# Side-chain substitutions in a minibinder against a Vibrio deaminase

The site on this Vibrio enamine/imine deaminase poses a problem of mixed chemistry. Its helices and neighboring loops place acidic and basic side chains around a small nonpolar patch. A binder must cover that patch while accommodating closely spaced charges of both signs.

Target sequence: MKLTSSKRAPKAVGPYSHAAILSKTLCVSGQLPLDPKTMHMVSEDAAEQAKQCLKNGLAIVEDAGGTKARIARVGVYVTDMTDFDRINGVYEAFFGSHKPARLCVAVAALPLAAKVEMEFIADLS

Starting binder: GELRVTVYRTEDSATYDFELDGRRWALMIIRWDDEREGYTEYTITLYRFEDGRWRSLARQTIRVRN

Folding the sequences together gives this model.
Amino acid sequence: MKLTSSKRAPKAVGPYSHAAILSKTLCVSGQLPLDPKTMHMVSEDAAEQAKQCLKNGLAIVEDAGGTKARIARVGVYVTDMTDFDRINGVYEAFFGSHKPARLCVAVAALPLAAKVEMEFIADLS
Amino acid sequence: GELRVTVYRTEDSATYDFELDGRRWALMIIRWDDEREGYTEYTITLYRFEDGRWRSLARQTIRVRN
Repeated sequence: MKLTSSKRAPKAVGPYSHAAILSKTLCVSGQLPLDPKTMHMVSEDAAEQAKQCLKNGLAIVEDAGGTKARIARVGVYVTDMTDFDRINGVYEAFFGSHKPARLCVAVAALPLAAKVEMEFIADLS
Repeated sequence: GELRVTVYRTEDSATYDFELDGRRWALMIIRWDDEREGYTEYTITLYRFEDGRWRSLARQTIRVRN
């Protein structure tokens, strides 16, 4: 097993890594919608937050040797399901014809009062 | 009257949230920077809030030569 990170994603701020590689499977930690340079929330808007979560996750996948088309599963965590349709619109535009397995659920809260968090699994083979 | 618009903006996206004719709308524009040579790709989506949900009314992807 190998732990890995990306300079193009927000730095880890706790007892976790950006990602772990198990054989040829990449498991990416939950991504908050932070700007990786400033470490600030990019927007109060949930759909804008979803875009940044996707960007951050993709950066980690690419730096580990994967691609967007090899993302196999995405976990989408929201704090308000009335945001879902706009979040989903961003998500659909991001992936295009690629359709990873997906979980989407509402949770009571996310770190830093985020409205969206996403986690990823990618196939590196 | 004057149309009031709330704007949410990042480096590569903007969302325009407004009310018109008693309805709440959102227009989102995203610039995609990855994996395109010679083109910049944009996604433009118009939403209207209806029955407790945002309904996507239109989405268009535009490619602009660099």

The 66-residue minibinder presents a five-stranded sheet to the site. All complexes described here are computer models, and the binding outcomes are predicted from them rather than measured. Substitutions always refer to the binder, and each candidate is compared with its parent, the best design up to that point.

## A14M/Y47F

Binder A14, on strand 2, forms a backbone hydrogen bond to target E48, and Y47, on strand 4, rests against target R86. The candidate is predicted to bind less well, and the parent is retained. No reliable pose emerges, so the cost could lie in methionine's bulk, the missing tyrosine hydroxyl, or both.

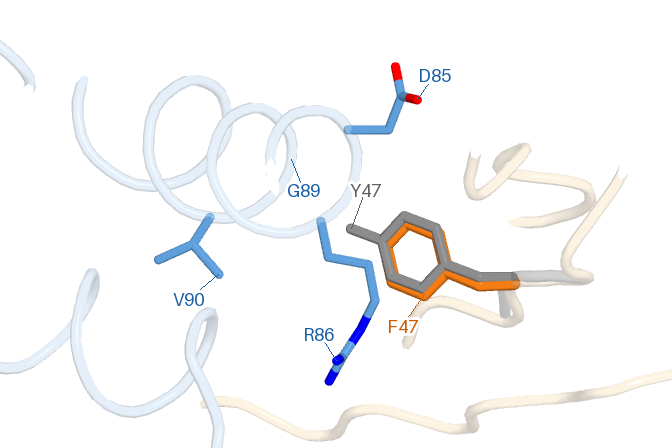
Y47F, with the variant laid onto the parent's pose, near target D85, R86, G89 and V90 (old side chain gray, new one orange, target residues blue). Throughout, dashed lines are the polar contacts of just the one model drawn; a bond that most other predictions lack is treated as absent in the text.

## Y8E/I30L/R53K/R59N

In the parent, Y8 lies against target D45, and I30 against target K51 and V90. R53 pairs with target D85, while R59 pairs with target E92 and hydrogen-bonds to the backbone of target G89. The combination is expected to hurt and is dropped. Its placement is uncertain, but an acid beside target D45 and the removal of the charge facing target E92 are both plausible liabilities.

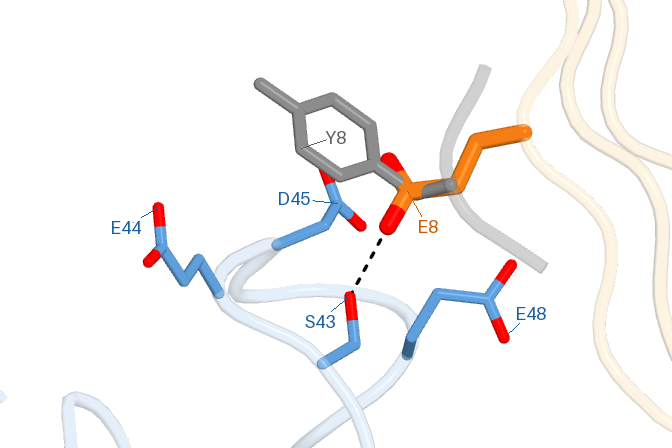
Y8E beside target S43, E44, D45 and E48.

## S13A/A14V/W32F/R59Q

Binder S13 and A14 hydrogen-bond to target E48, and S13 also touches target K51. W32 covers target A93 and F94, and R59 engages target G89 and E92. By the model, this candidate is less likely to bind, so the parent stands. There is no dependable pose to interpret, although glutamine cannot reproduce the salt bridge of R59.

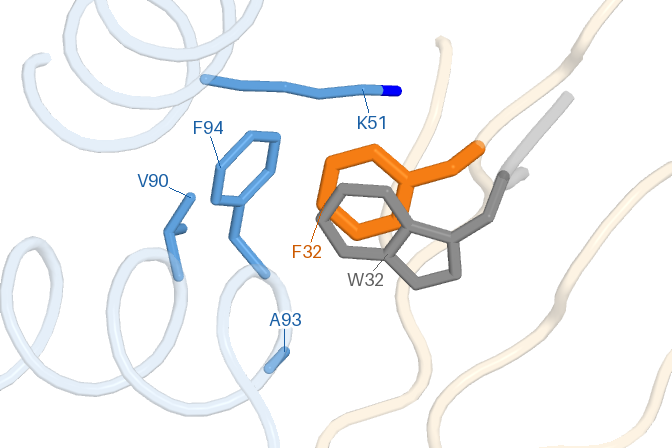
W32F with target K51, V90, A93 and F94.

## S13A/M28D

Binder S13 contacts target E48 and K51, while M28, on strand 3, sits against target A47, E48 and V90. The pair is predicted to be beneficial, and the candidate becomes the parent.

A13 rests on target E48, and D28 forms a salt bridge with target R86, though it also approaches the like charge of target D45. Binder T15 and the R31 backbone gain hydrogen bonds to target D45 and K51, respectively, while binder D34 loses its pairing with target K68. The new bridge to R86 may outweigh the repulsion, but neither substitution is tested alone.

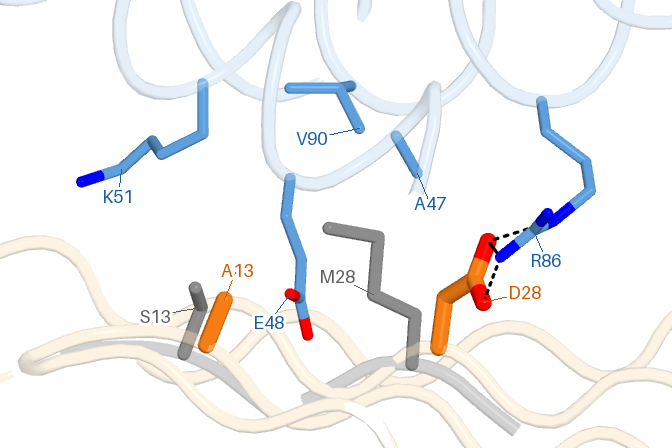
M28D and S13A among target A47, E48, K51, R86 and V90.

## A14V/G52S

Binder A14 now only grazes target E48, and the loop residue G52 scarcely reaches target T82. These substitutions are expected to help, and both are carried forward. The new side chains remain peripheral, although binder F49 settles against target T82. Direct contacts explain little here; valine's preference for β-strands may steady the sheet.

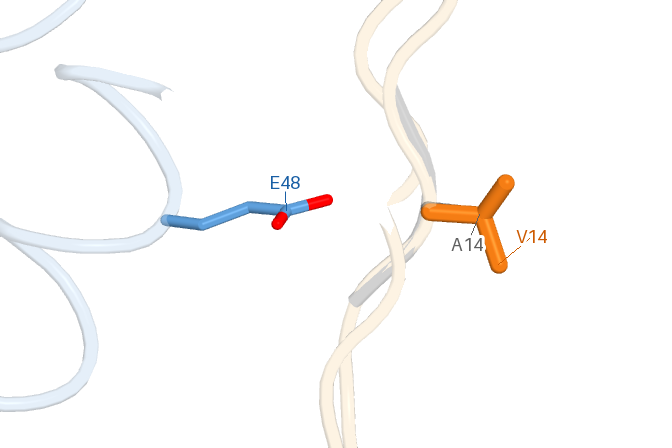
A14V beside target E48.

## A26S/Y47W

Binder A26 and Y47, on adjacent strands, both lean on target R86. Changing them together is predicted to diminish binding, and neither change is kept.

S26 adds a hydrogen bond to R86, and W47 spreads across target D85, R86 and G89. However, binder D17 moves near the like-charged target D45, and binder T15 and T43 lose packing against target E48 and A93. The local gains may come at the expense of fit elsewhere.

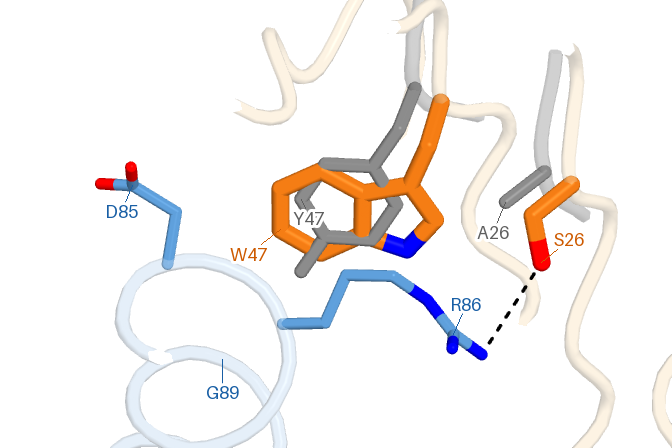
Y47W and A26S with target D85, R86 and G89.

## W32F/I44T/Y47W/V64K

The parent's W32 covers target K51, V90, A93 and F94, and Y47 touches target R86. Binder I44 and V64 have no persistent target partner. The model rates the candidate more likely to bind, making it the new parent.

F32 preserves the contacts of the larger ring, W47 again spans target D85, R86 and G89, and T44 and K64 stay off the interface. Binder D28 no longer crowds target D45, though T15 loses some contact with target D45 and E48. Broader coverage by W47 may contribute, but both aromatic substitutions also occur in unsuccessful candidates, so their value probably depends on context.

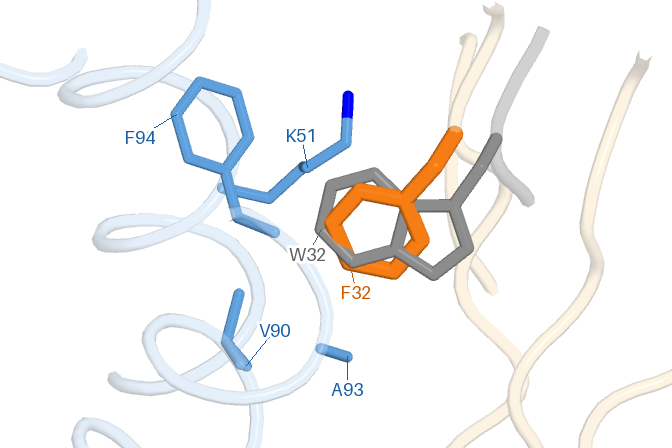
W32F against target K51, V90, A93 and F94.

## E41D/S56R

Neither E41, on binder strand 4, nor S56, on strand 5, makes lasting contact with the target. The substitutions are predicted to boost binding and pass into the parent. D41 remains unengaged, whereas R56 reaches target E92, joining binder R59 at that carboxylate. This added salt bridge is the likeliest source of the gain.

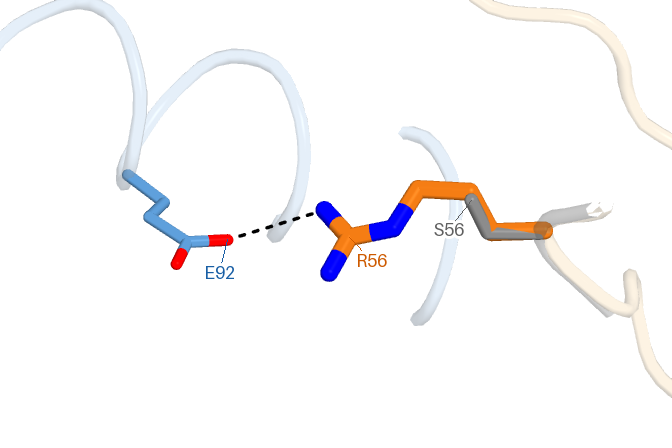
S56R with target E92.

## D12W/R36H

In the binder's loops, D12 forms salt bridges with target K51 and K55, and R36 rests on target T67. The candidate is predicted to be strongly deleterious and is discarded. The model finds no convincing pose. Replacing a compact acid with a bulky neutral ring beside the lysines is a reasonable suspect, though H36 may share the blame.

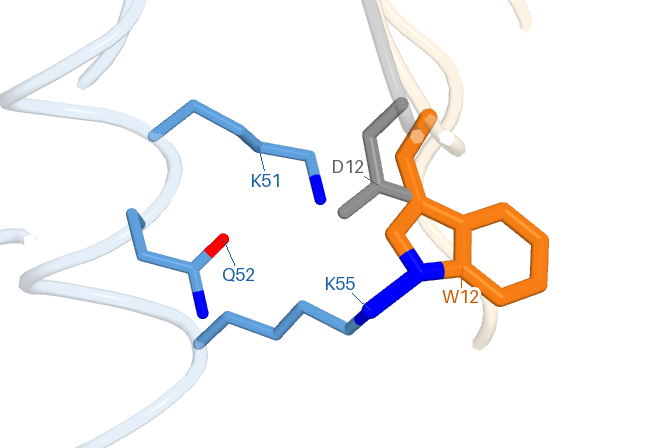
D12W near target K51, Q52 and K55.

## Y8R/W47Q

Binder Y8 lies along target E44 and D45, and W47 covers target D85, R86 and G89. This pair is expected to hurt considerably, leaving the parent in place. No well-defined complex results. Arginine might seem suited to the acidic loop, but the candidate gives up a flat aromatic surface at each position, which may matter more than charge.

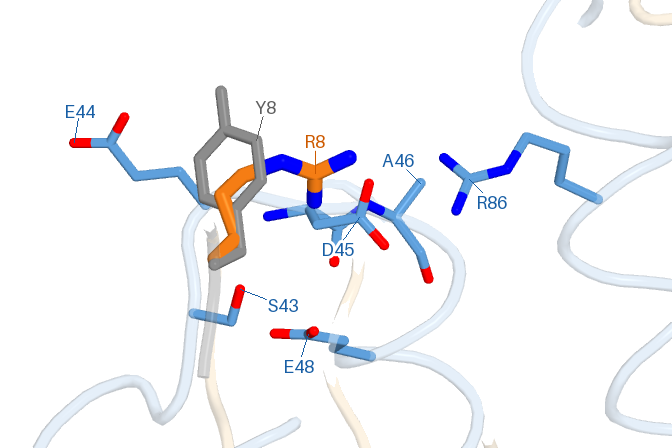
Y8R, with the variant laid onto the parent's pose, near target S43, E44, D45, A46, E48 and R86.

## F32Q/R59Q

Binder F32 sits on target K51, V90, A93 and F94, while R59 engages target G89 and E92. By the model, the candidate is far less likely to bind, and it is set aside.

Q32 hydrogen-bonds to target K51 and the F94 backbone but no longer covers target V90 or A93. Q59 loses steady contact, and binder D12 loses its salt bridge to K51. The new hydrogen bonds apparently cannot repay the combined loss of nonpolar burial and charge pairing.

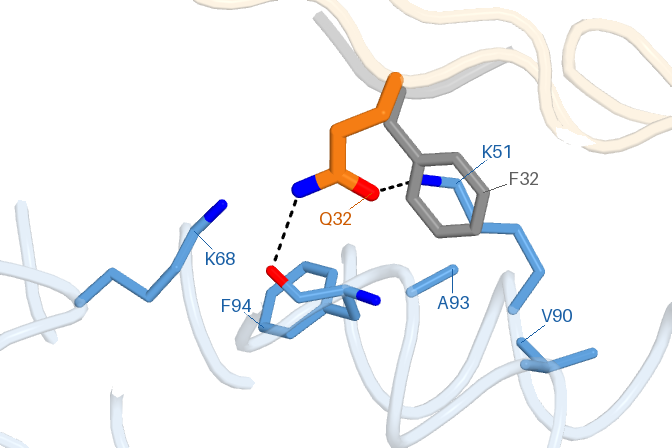
F32Q with target K51, K68, V90, A93 and F94.

## T43E/R56H

Binder T43 just brushes target A93, and R56 pairs with target E92. The substitutions are predicted to be deleterious and are not adopted. E43 makes only glancing contact with target G89 and A93, H56 disengages, and binder R59 loses its hold on G89. Histidine, shorter and mostly uncharged, is probably a poor replacement for arginine here.

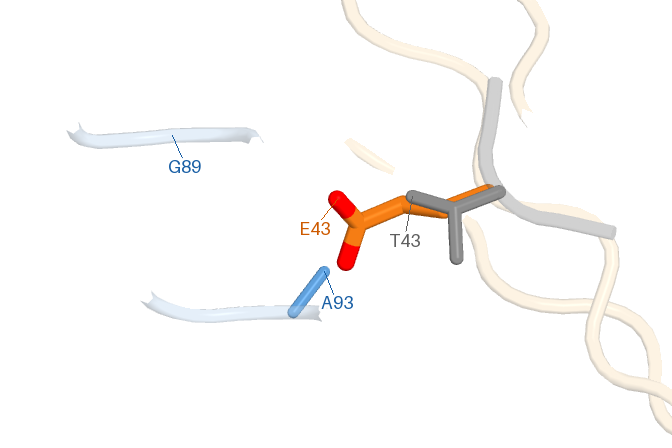
T43E beside target G89 and A93.

## Y8F/R31W

Binder Y8 touches target E44 and D45, and R31 hydrogen-bonds through its backbone to target K51. Predicted binding diminishes, so the parent is kept.

W31 preserves the backbone bond, but F8 retains only target D45. Binder D12, F32 and F49 also lose packing against target K55, V90 and T82, respectively. These scattered losses suggest a shift in seating that cannot be assigned to either substitution.

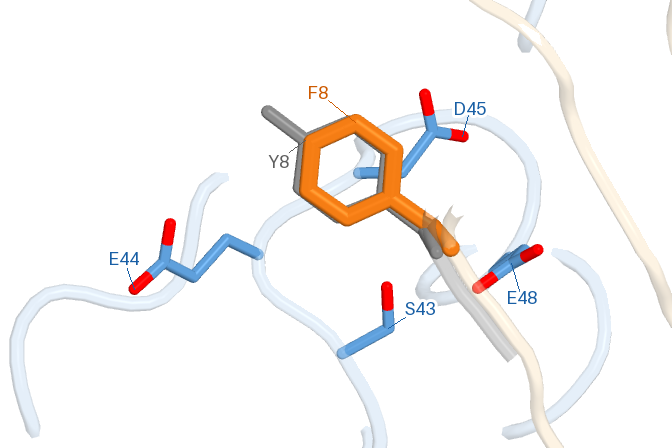
Y8F near target S43, E44, D45 and E48.

## D34Y/R56Q

The parent's D34, on strand 3, is marginally in touch with target K68, while R56 pairs with target E92. The changes are expected to hurt, and the parent continues. Y34 lies against K68 and hydrogen-bonds to both it and the backbone of target F94, but Q56 finds no stable partner. Losing the salt bridge plausibly costs more than the tyrosine adds.

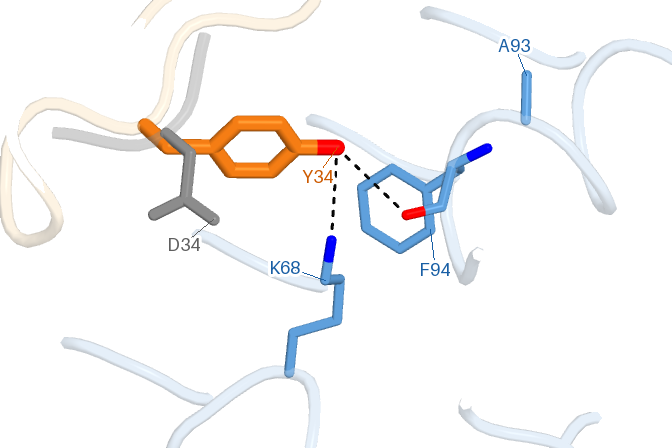
D34Y with target K68, A93 and F94.

## E11D/D34E/S52D/R56A

Binder E11 and R56 form salt bridges with target K55 and E92, respectively. D34 and S52 only skim target K68 and T82. The model finds this candidate less likely to bind, and it is not carried forward.

E34 gains a salt bridge to K68, and D52 stays peripheral. The shorter D11 loses K55 and sits near the like charge of target D35, while A56 cannot reach E92. Every candidate that removes R56 fares worse, which supports a role for it, although each carries other substitutions.

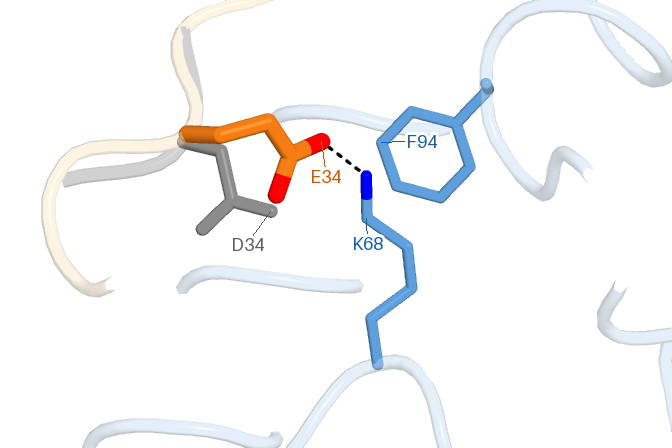
D34E with target K68 and F94.

## A26E/R31P

On binder strand 3, A26 abuts target R86, and the R31 backbone hydrogen-bonds to target K51. The pair is predicted to diminish binding sharply and is rejected. No trustworthy pose is obtained. Proline lacks an amide hydrogen and may disrupt the sheet, while glutamate may crowd the space beside R86 despite its complementary charge.

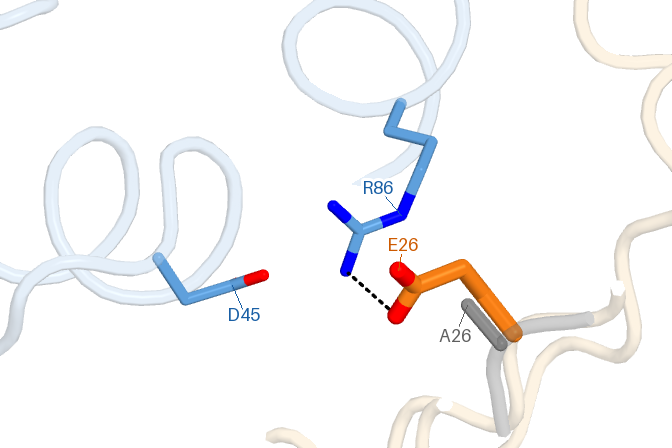
A26E near target D45 and R86.

## The final design

The best design is the candidate that introduces E41D/S56R. Relative to the start, it carries S13A/A14V/M28D/W32F/E41D/I44T/Y47W/G52S/S56R/V64K. It is predicted to be far more likely to bind, and its interface is modeled with confidence.

Final binder: GELRVTVYRTEDAVTYDFELDGRRWALDIIRFDDEREGYTDYTTTLWRFEDSRWRRLARQTIRKRN

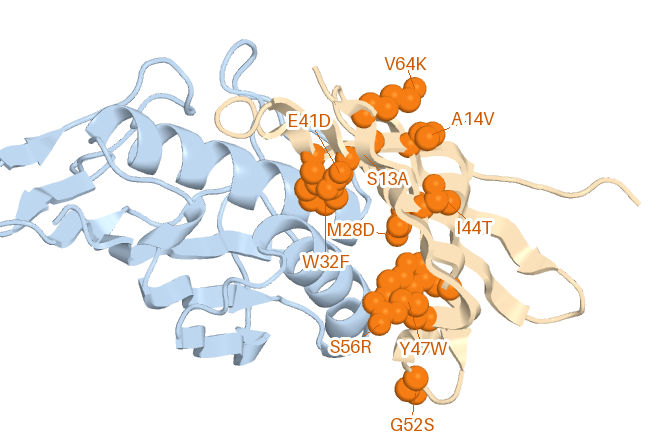
The whole final complex, with the target pale blue, the binder pale orange and side chains that differ from the start as orange spheres.

## What the predictions favor

The models favor an aromatic core bordered by matched charges, although the substitutions are tested only in combination. Binder F32 and I30 cover the patch around target V90, with F32 extending to target A93 and F94. W47 spans target D85 to G89, and Y8 lies along target E44 and D45. Small A26 fits beside target R86, and T15 hydrogen-bonds to target E48.

Around this core, the preferred binder has acids at positions 11 and 12 for target K55 and K51, and aspartate at 28 for target R86. Arginines at 56 and 59 meet target E92, and another at 53 meets target D85.

The predictions argue against polar replacements for the aromatics at 8, 32 and 47, a bulky neutral residue at 12, proline in strand 3, and removal of either arginine facing target E92. An extra hydrogen bond at the rim is not expected to compensate for a lost salt bridge or an uncovered nonpolar patch.